Nanobody mutations against a Mur ligase C-terminal domain

The starting design was a 113-residue nanobody, modelled against the strands and neighbouring helices of a Mur ligase C-terminal domain-containing protein from a Flavobacteriales bacterium. All structures and binding changes here were predicted by computation, not observed.

Target sequence: MGRSFTIHKGKKSQVENFIHARAKMLDELKSAQHRLEEVDEMDSVLYINDSSATSVMSTLDSIRCISDPIIWILVATQYDRDFILLSKIVRHKVKSIIVLGVEAQDVSSALGGGVDKFIVAENMNEAILEAKGIAKTGDVVLFSPSAPAGRFYSDVNERGEDFKEKVAQLRGRL

Starting nanobody: EVQLVESGGGVVQPGGSLRLSCVASRINVRFYPMAWYRQTPGNQRDWLATIYDDGGTVYADSVKGRFTVSRDNAKNTVYLQMNSLRPEDTALYYCRDKIRGYWGQGTLVTVSS

Numbering runs sequentially along each chain, without an antibody scheme. The binder's CDR3 met the target strand around Val120 and the acidic residues nearby, while CDR1 and CDR2 covered target Lys117, Ile119 and Ile134. Framework residues Tyr37 and Trp47 rested on the target helix bearing Glu126 and Glu130, and binder Asp61 paired with target Arg173.

The mutant Arg96Glu/Gly101Thr appeared in the predictions to strongly disfavor binding. In CDR3, Arg96 had formed a salt bridge with target Glu122, and Gly101 had grazed target Val120. The mutant could not be placed reliably. Facing one glutamate with another was a plausible cause, though the added bulk at 101 may have contributed.

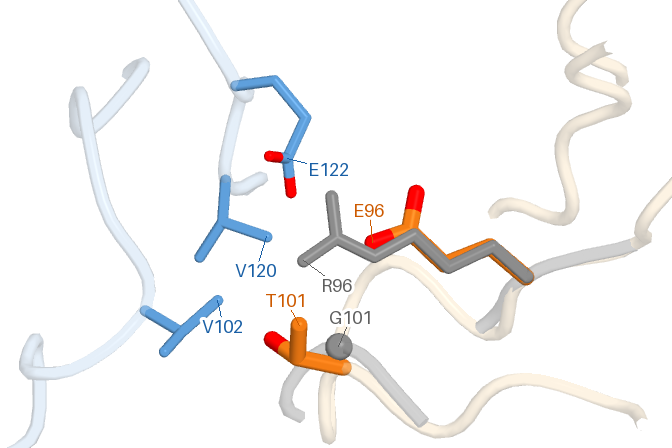
Arg96Glu/Gly101Thr overlaid on the earlier pose near target Val102, Val120 and Glu122, with old side chains gray, new ones orange and target residues blue. In every panel, a dashed line is a polar contact in that particular model; some don't hold up in repeat predictions, and the text doesn't count them.

Against the starting design, Tyr52Trp/Asp54Lys was predicted to perform far worse. In CDR2, Tyr52 had lain against target Lys117, Ile119 and Ile134, and Asp54 had paired with Lys117. No dependable binding mode emerged. The larger ring may have crowded the site, or the new lysine may have repelled Lys117.

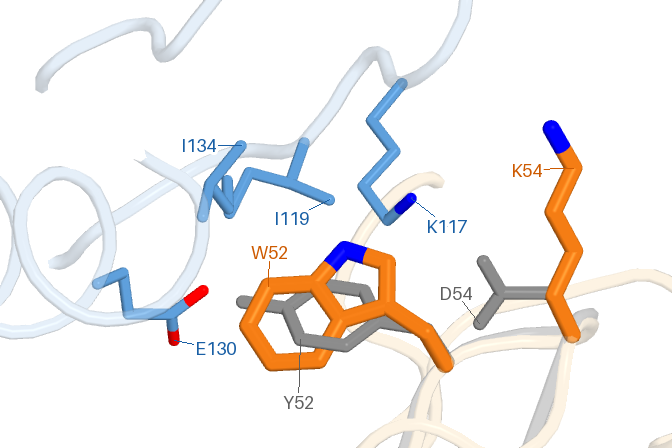
Tyr52Trp/Asp54Lys overlaid on the earlier pose near target Lys117, Ile119, Glu130 and Ile134.

Once Ile99Thr/Arg100Leu was introduced, the nanobody became a much tighter predicted binder, and both CDR3 mutations were carried forward. Ile99 had only brushed target Phe118 and Val120, whereas threonine hydrogen-bonded to the Phe118 backbone. Neither residue at 100 made a lasting contact, and binder Trp47 lost its hydrogen bond to target Glu130. The new backbone bond was the likeliest explanation, though this pair could not separate the two mutations.

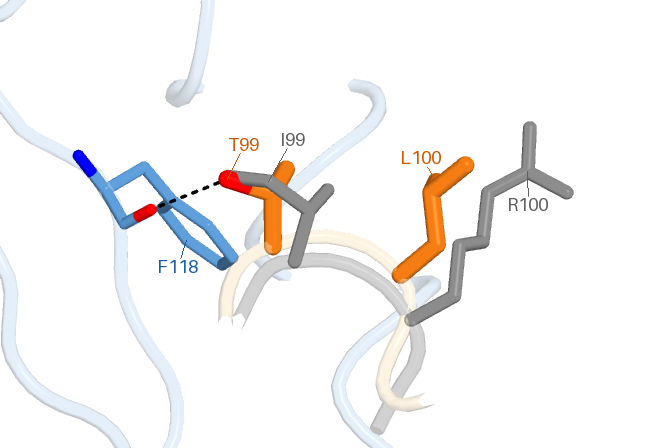
Ile99Thr/Arg100Leu beside target Phe118.

Taken on its own, Tyr52Asp appeared to weigh heavily against predicted binding. In the best design so far, the tyrosine covered target Lys117, Ile119 and Ile134 and hydrogen-bonded to Glu130. With aspartate, the placement became uncertain. A short acid probably left the hydrophobic patch uncovered while bringing negative charge close to Glu130.

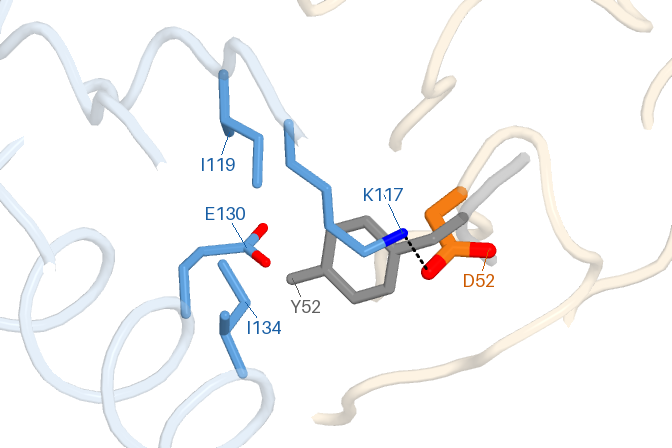
Tyr52Asp with target Lys117, Ile119, Glu130 and Ile134.

Pro33Thr/Arg96Gln fell far short of the best design so far in the predictions. Pro33 in CDR1 had rested on target Ile119, and Arg96 had paired with target Glu122. The model found no convincing arrangement for the mutant. Glutamine cannot form a salt bridge and threonine is more polar than proline, so either could have been responsible.

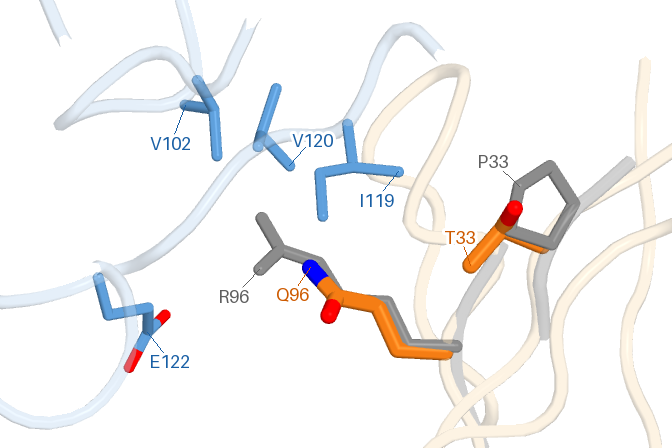
Pro33Thr/Arg96Gln with target Val102, Ile119, Val120 and Glu122.

With Val29Ile/Arg30Lys in place, the nanobody was expected to bind more tightly, and both mutations were kept. These conservative CDR1 changes made no persistent contact with the target before or after, so the contacts did not explain the gain.

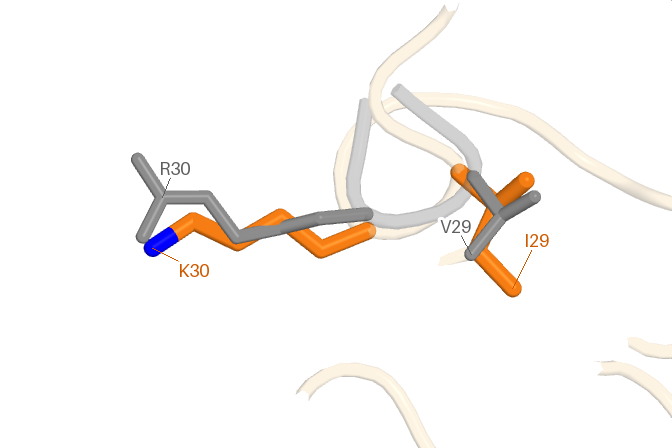
Val29Ile/Arg30Lys, with no target residue near enough to be drawn.

By itself, Tyr52Phe appeared to favor binding in the model, and it was carried forward. Removing the hydroxyl cost the hydrogen bond to target Glu130, but the ring kept Lys117, Ile119 and Ile134 and now also lay against Glu130 and Gly133. Binder Val58 shifted from target Gly133 to Glu130, and Tyr59 gained a backbone hydrogen bond to target Arg173, although binder Lys64 came near that like charge. The plain ring seemed to settle better against the helix.

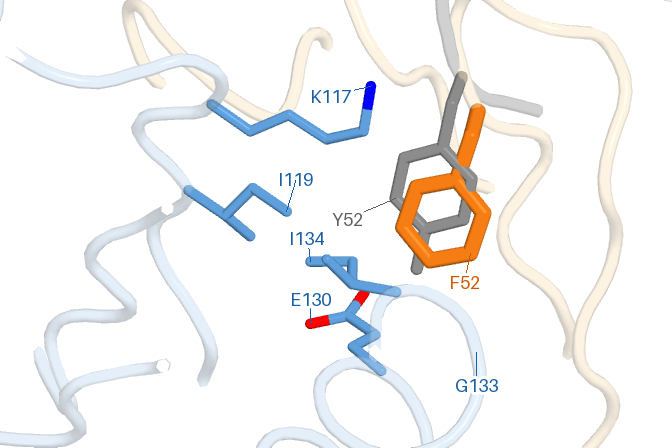
Tyr52Phe among target Lys117, Ile119, Glu130, Gly133 and Ile134.

Lys98Ile was predicted to underperform the best design so far by a wide margin. This CDR3 lysine had lain along target Ile119, hydrogen-bonded to the Val120 backbone and formed salt bridges with Glu126 and Glu130. The mutant had no trustworthy placement. Isoleucine could in principle keep a main-chain bond, so the loss of the long, positive side chain was the probable cause.

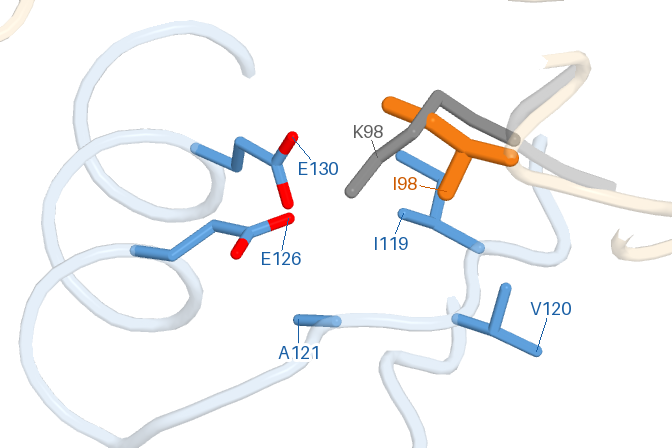
Lys98Ile overlaid on the earlier pose near target Ile119, Val120, Ala121, Glu126 and Glu130.

Introducing Phe52Tyr/Gly101Ser made the nanobody a weaker predicted binder. Tyrosine kept the ring's contacts and added hydrogen bonds to the side chain and backbone of target Glu130. Ser101 skimmed target Val102 as well as the Val120 that glycine had grazed. The extra bonds brought no net benefit, perhaps because burying a hydroxyl costs its bonds to water, though the serine's share was unknown.

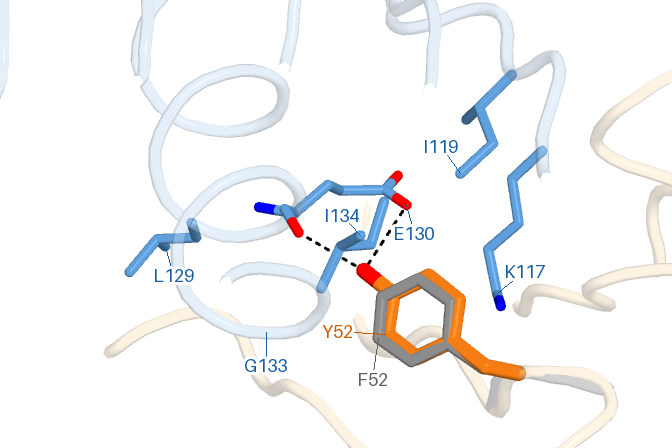
Phe52Tyr among target Lys117, Ile119, Leu129, Glu130, Gly133 and Ile134.

Taken alone, Thr99Phe appeared to strongly disfavor modelled binding. Threonine had nestled against target Phe118 and hydrogen-bonded to its backbone, and the mutant could not be positioned with confidence. Phenylalanine has no hydroxyl to offer and may also have been too bulky for the strand edge.

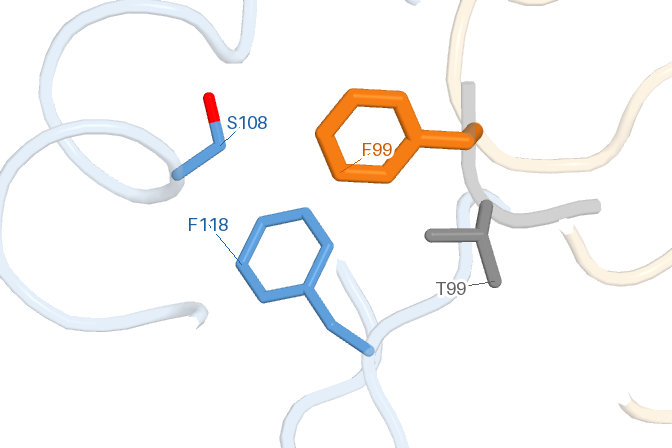
Thr99Phe near target Ser108 and Phe118.

Compared with the best design so far, Asp53Asn/Tyr59Met was predicted to do worse. In CDR2, Asp53 had by then been the salt-bridge partner of target Lys117, and asparagine held no steady contact. Met59 only grazed target Arg173, without the backbone hydrogen bond of Tyr59. Binder Phe52 also lost target Gly133, and Val58 lost Glu130. Either mutation could have loosened this loop's hold.

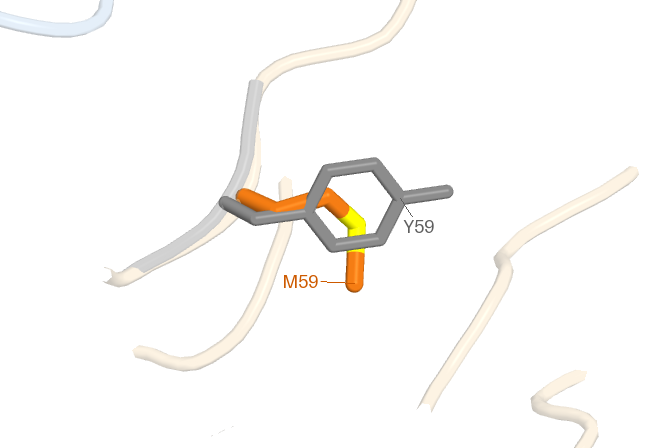
Tyr59Met, with no target residue near enough to be drawn.

Once Thr99Ile was introduced, the nanobody became a far weaker binder in the model. Isoleucine still touched target Phe118 but made no hydrogen bond to its backbone. Binder Thr50 and Phe52 lost packing against target Glu130, as did Tyr37 against Glu122, while Trp47 gained Glu130 and Val58 gained Gly133. Because Leu100 stayed, this reversion isolated the threonine and suggested that its hydroxyl mattered.

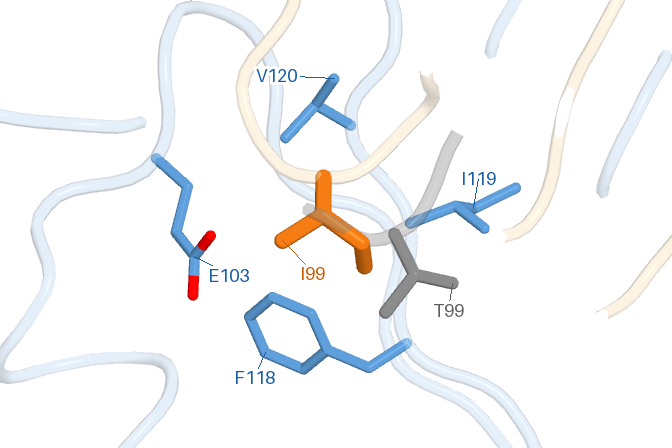
Thr99Ile near target Glu103, Phe118, Ile119 and Val120.

Together, Phe52Tyr/Thr99Asn appeared to sharply reduce predicted binding. Tyrosine hydrogen-bonded to target Glu130 but no longer packed against it or Gly133. Asn99 merely brushed target Phe118 and Val120, without the backbone bond. Binder Val58 lost target Glu130, Tyr59 lost its bond to Arg173, and Lys64 moved away from that arginine. The blame could not be divided, but polarity alone did not reproduce threonine's contact.

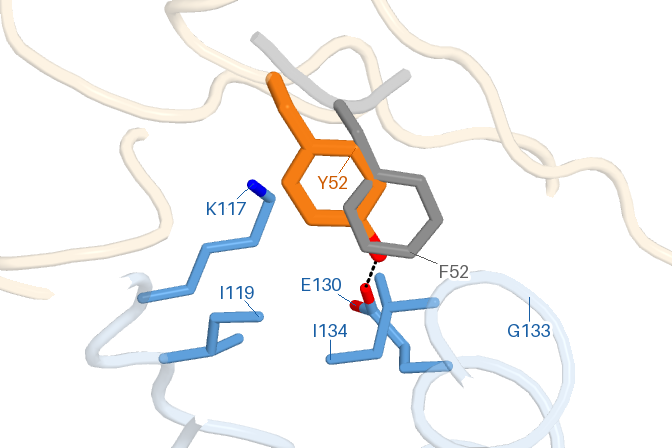
Phe52Tyr with target Lys117, Ile119, Glu130, Gly133 and Ile134.

Asp53Gln underperformed the best design so far in the predictions. The salt bridge to target Lys117 gave way to a glancing contact. Binder Phe52 lost target Gly133 and Tyr59 lost its bond to Arg173, though Asp61 gained packing there. As asparagine had also failed to hold Lys117, the negative charge seemed to be what counted.

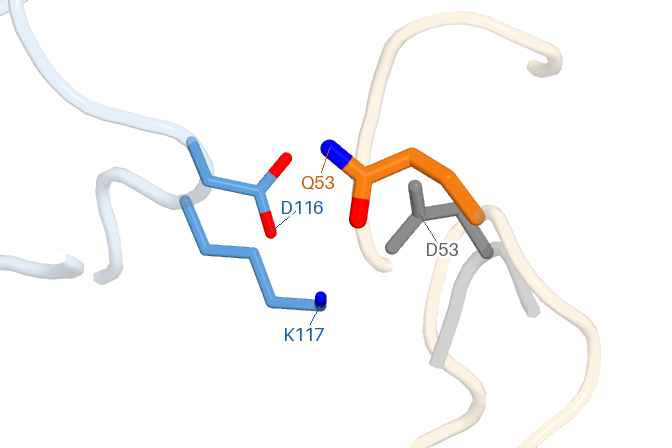
Asp53Gln near target Asp116 and Lys117.

With Thr50Trp/Arg96Lys introduced, the nanobody was expected to bind far more weakly. Thr50 in CDR2 had touched and hydrogen-bonded to target Glu130, and Arg96 had paired with target Glu122. No reliable complex was obtained. Tryptophan may not have fitted, and lysine, though still positive, may have lacked arginine's reach.

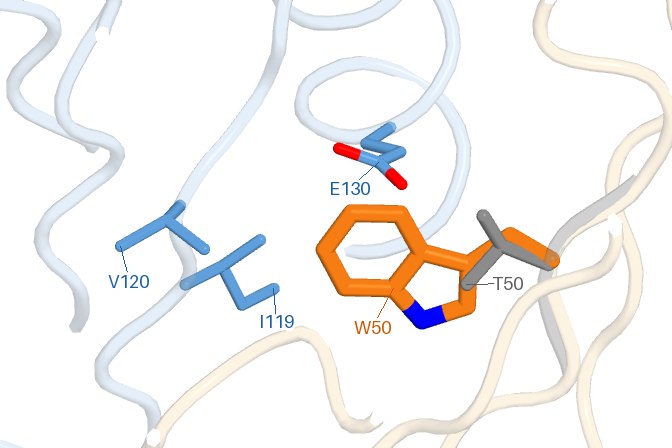
Thr50Trp overlaid on the earlier pose near target Ile119, Val120 and Glu130.

As a pair, Tyr59Gln/Lys98Glu appeared to strongly disfavor binding in the model. Tyr59 had made a backbone bond to target Arg173, and Lys98 had linked the target strand to Glu126 and Glu130. The mutant's placement was again uncertain. An acid between those glutamates would probably be repelled, consistent with Lys98Ile, though the change at 59 was not isolated.

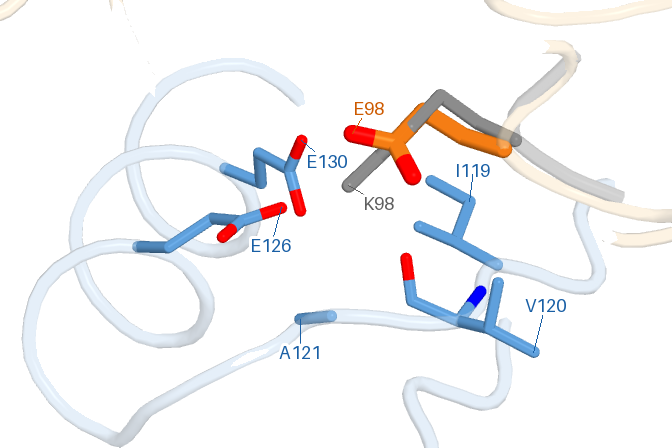
Lys98Glu overlaid on the earlier pose near target Ile119, Val120, Ala121, Glu126 and Glu130.

The best design overall carried Val29Ile/Arg30Lys/Tyr52Phe/Ile99Thr/Arg100Leu. It had a confidently modelled interface and was predicted to bind far better than the start.

Final nanobody: EVQLVESGGGVVQPGGSLRLSCVASRINIKFYPMAWYRQTPGNQRDWLATIFDDGGTVYADSVKGRFTVSRDNAKNTVYLQMNSLRPEDTALYYCRDKTLGYWGQGTLVTVSS

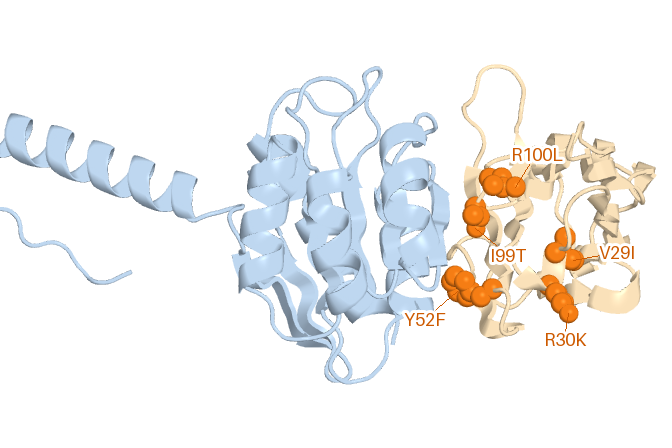
The final complex, with the target pale blue, the binder pale orange and side chains that differ from the start as orange spheres.

The predictions favored a binder that matched the target's charges and engaged its exposed strand backbone. The clearest preferences were Lys98 reaching target Val120, Glu126 and Glu130, a small hydroxyl-bearing Thr99 at the backbone of target Phe118, and an acidic Asp53 facing target Lys117. At binder position 52 they favored phenylalanine, even over tyrosine, across the patch formed by target Ile119, Gly133 and Ile134.

Keeping Arg96 opposite target Glu122 also looked advisable, as did keeping Pro33, Thr50, Tyr59 and Gly101, although these were only changed alongside other mutations. Binder Tyr37, Trp47, Val58 and Asp61 supported the interface on the target helices but went untested. The predictions argued against placing acids near the target's glutamates, neutralizing binder positions 53 or 98, putting a purely hydrophobic side chain at 99, and adding bulk at the centre of the interface.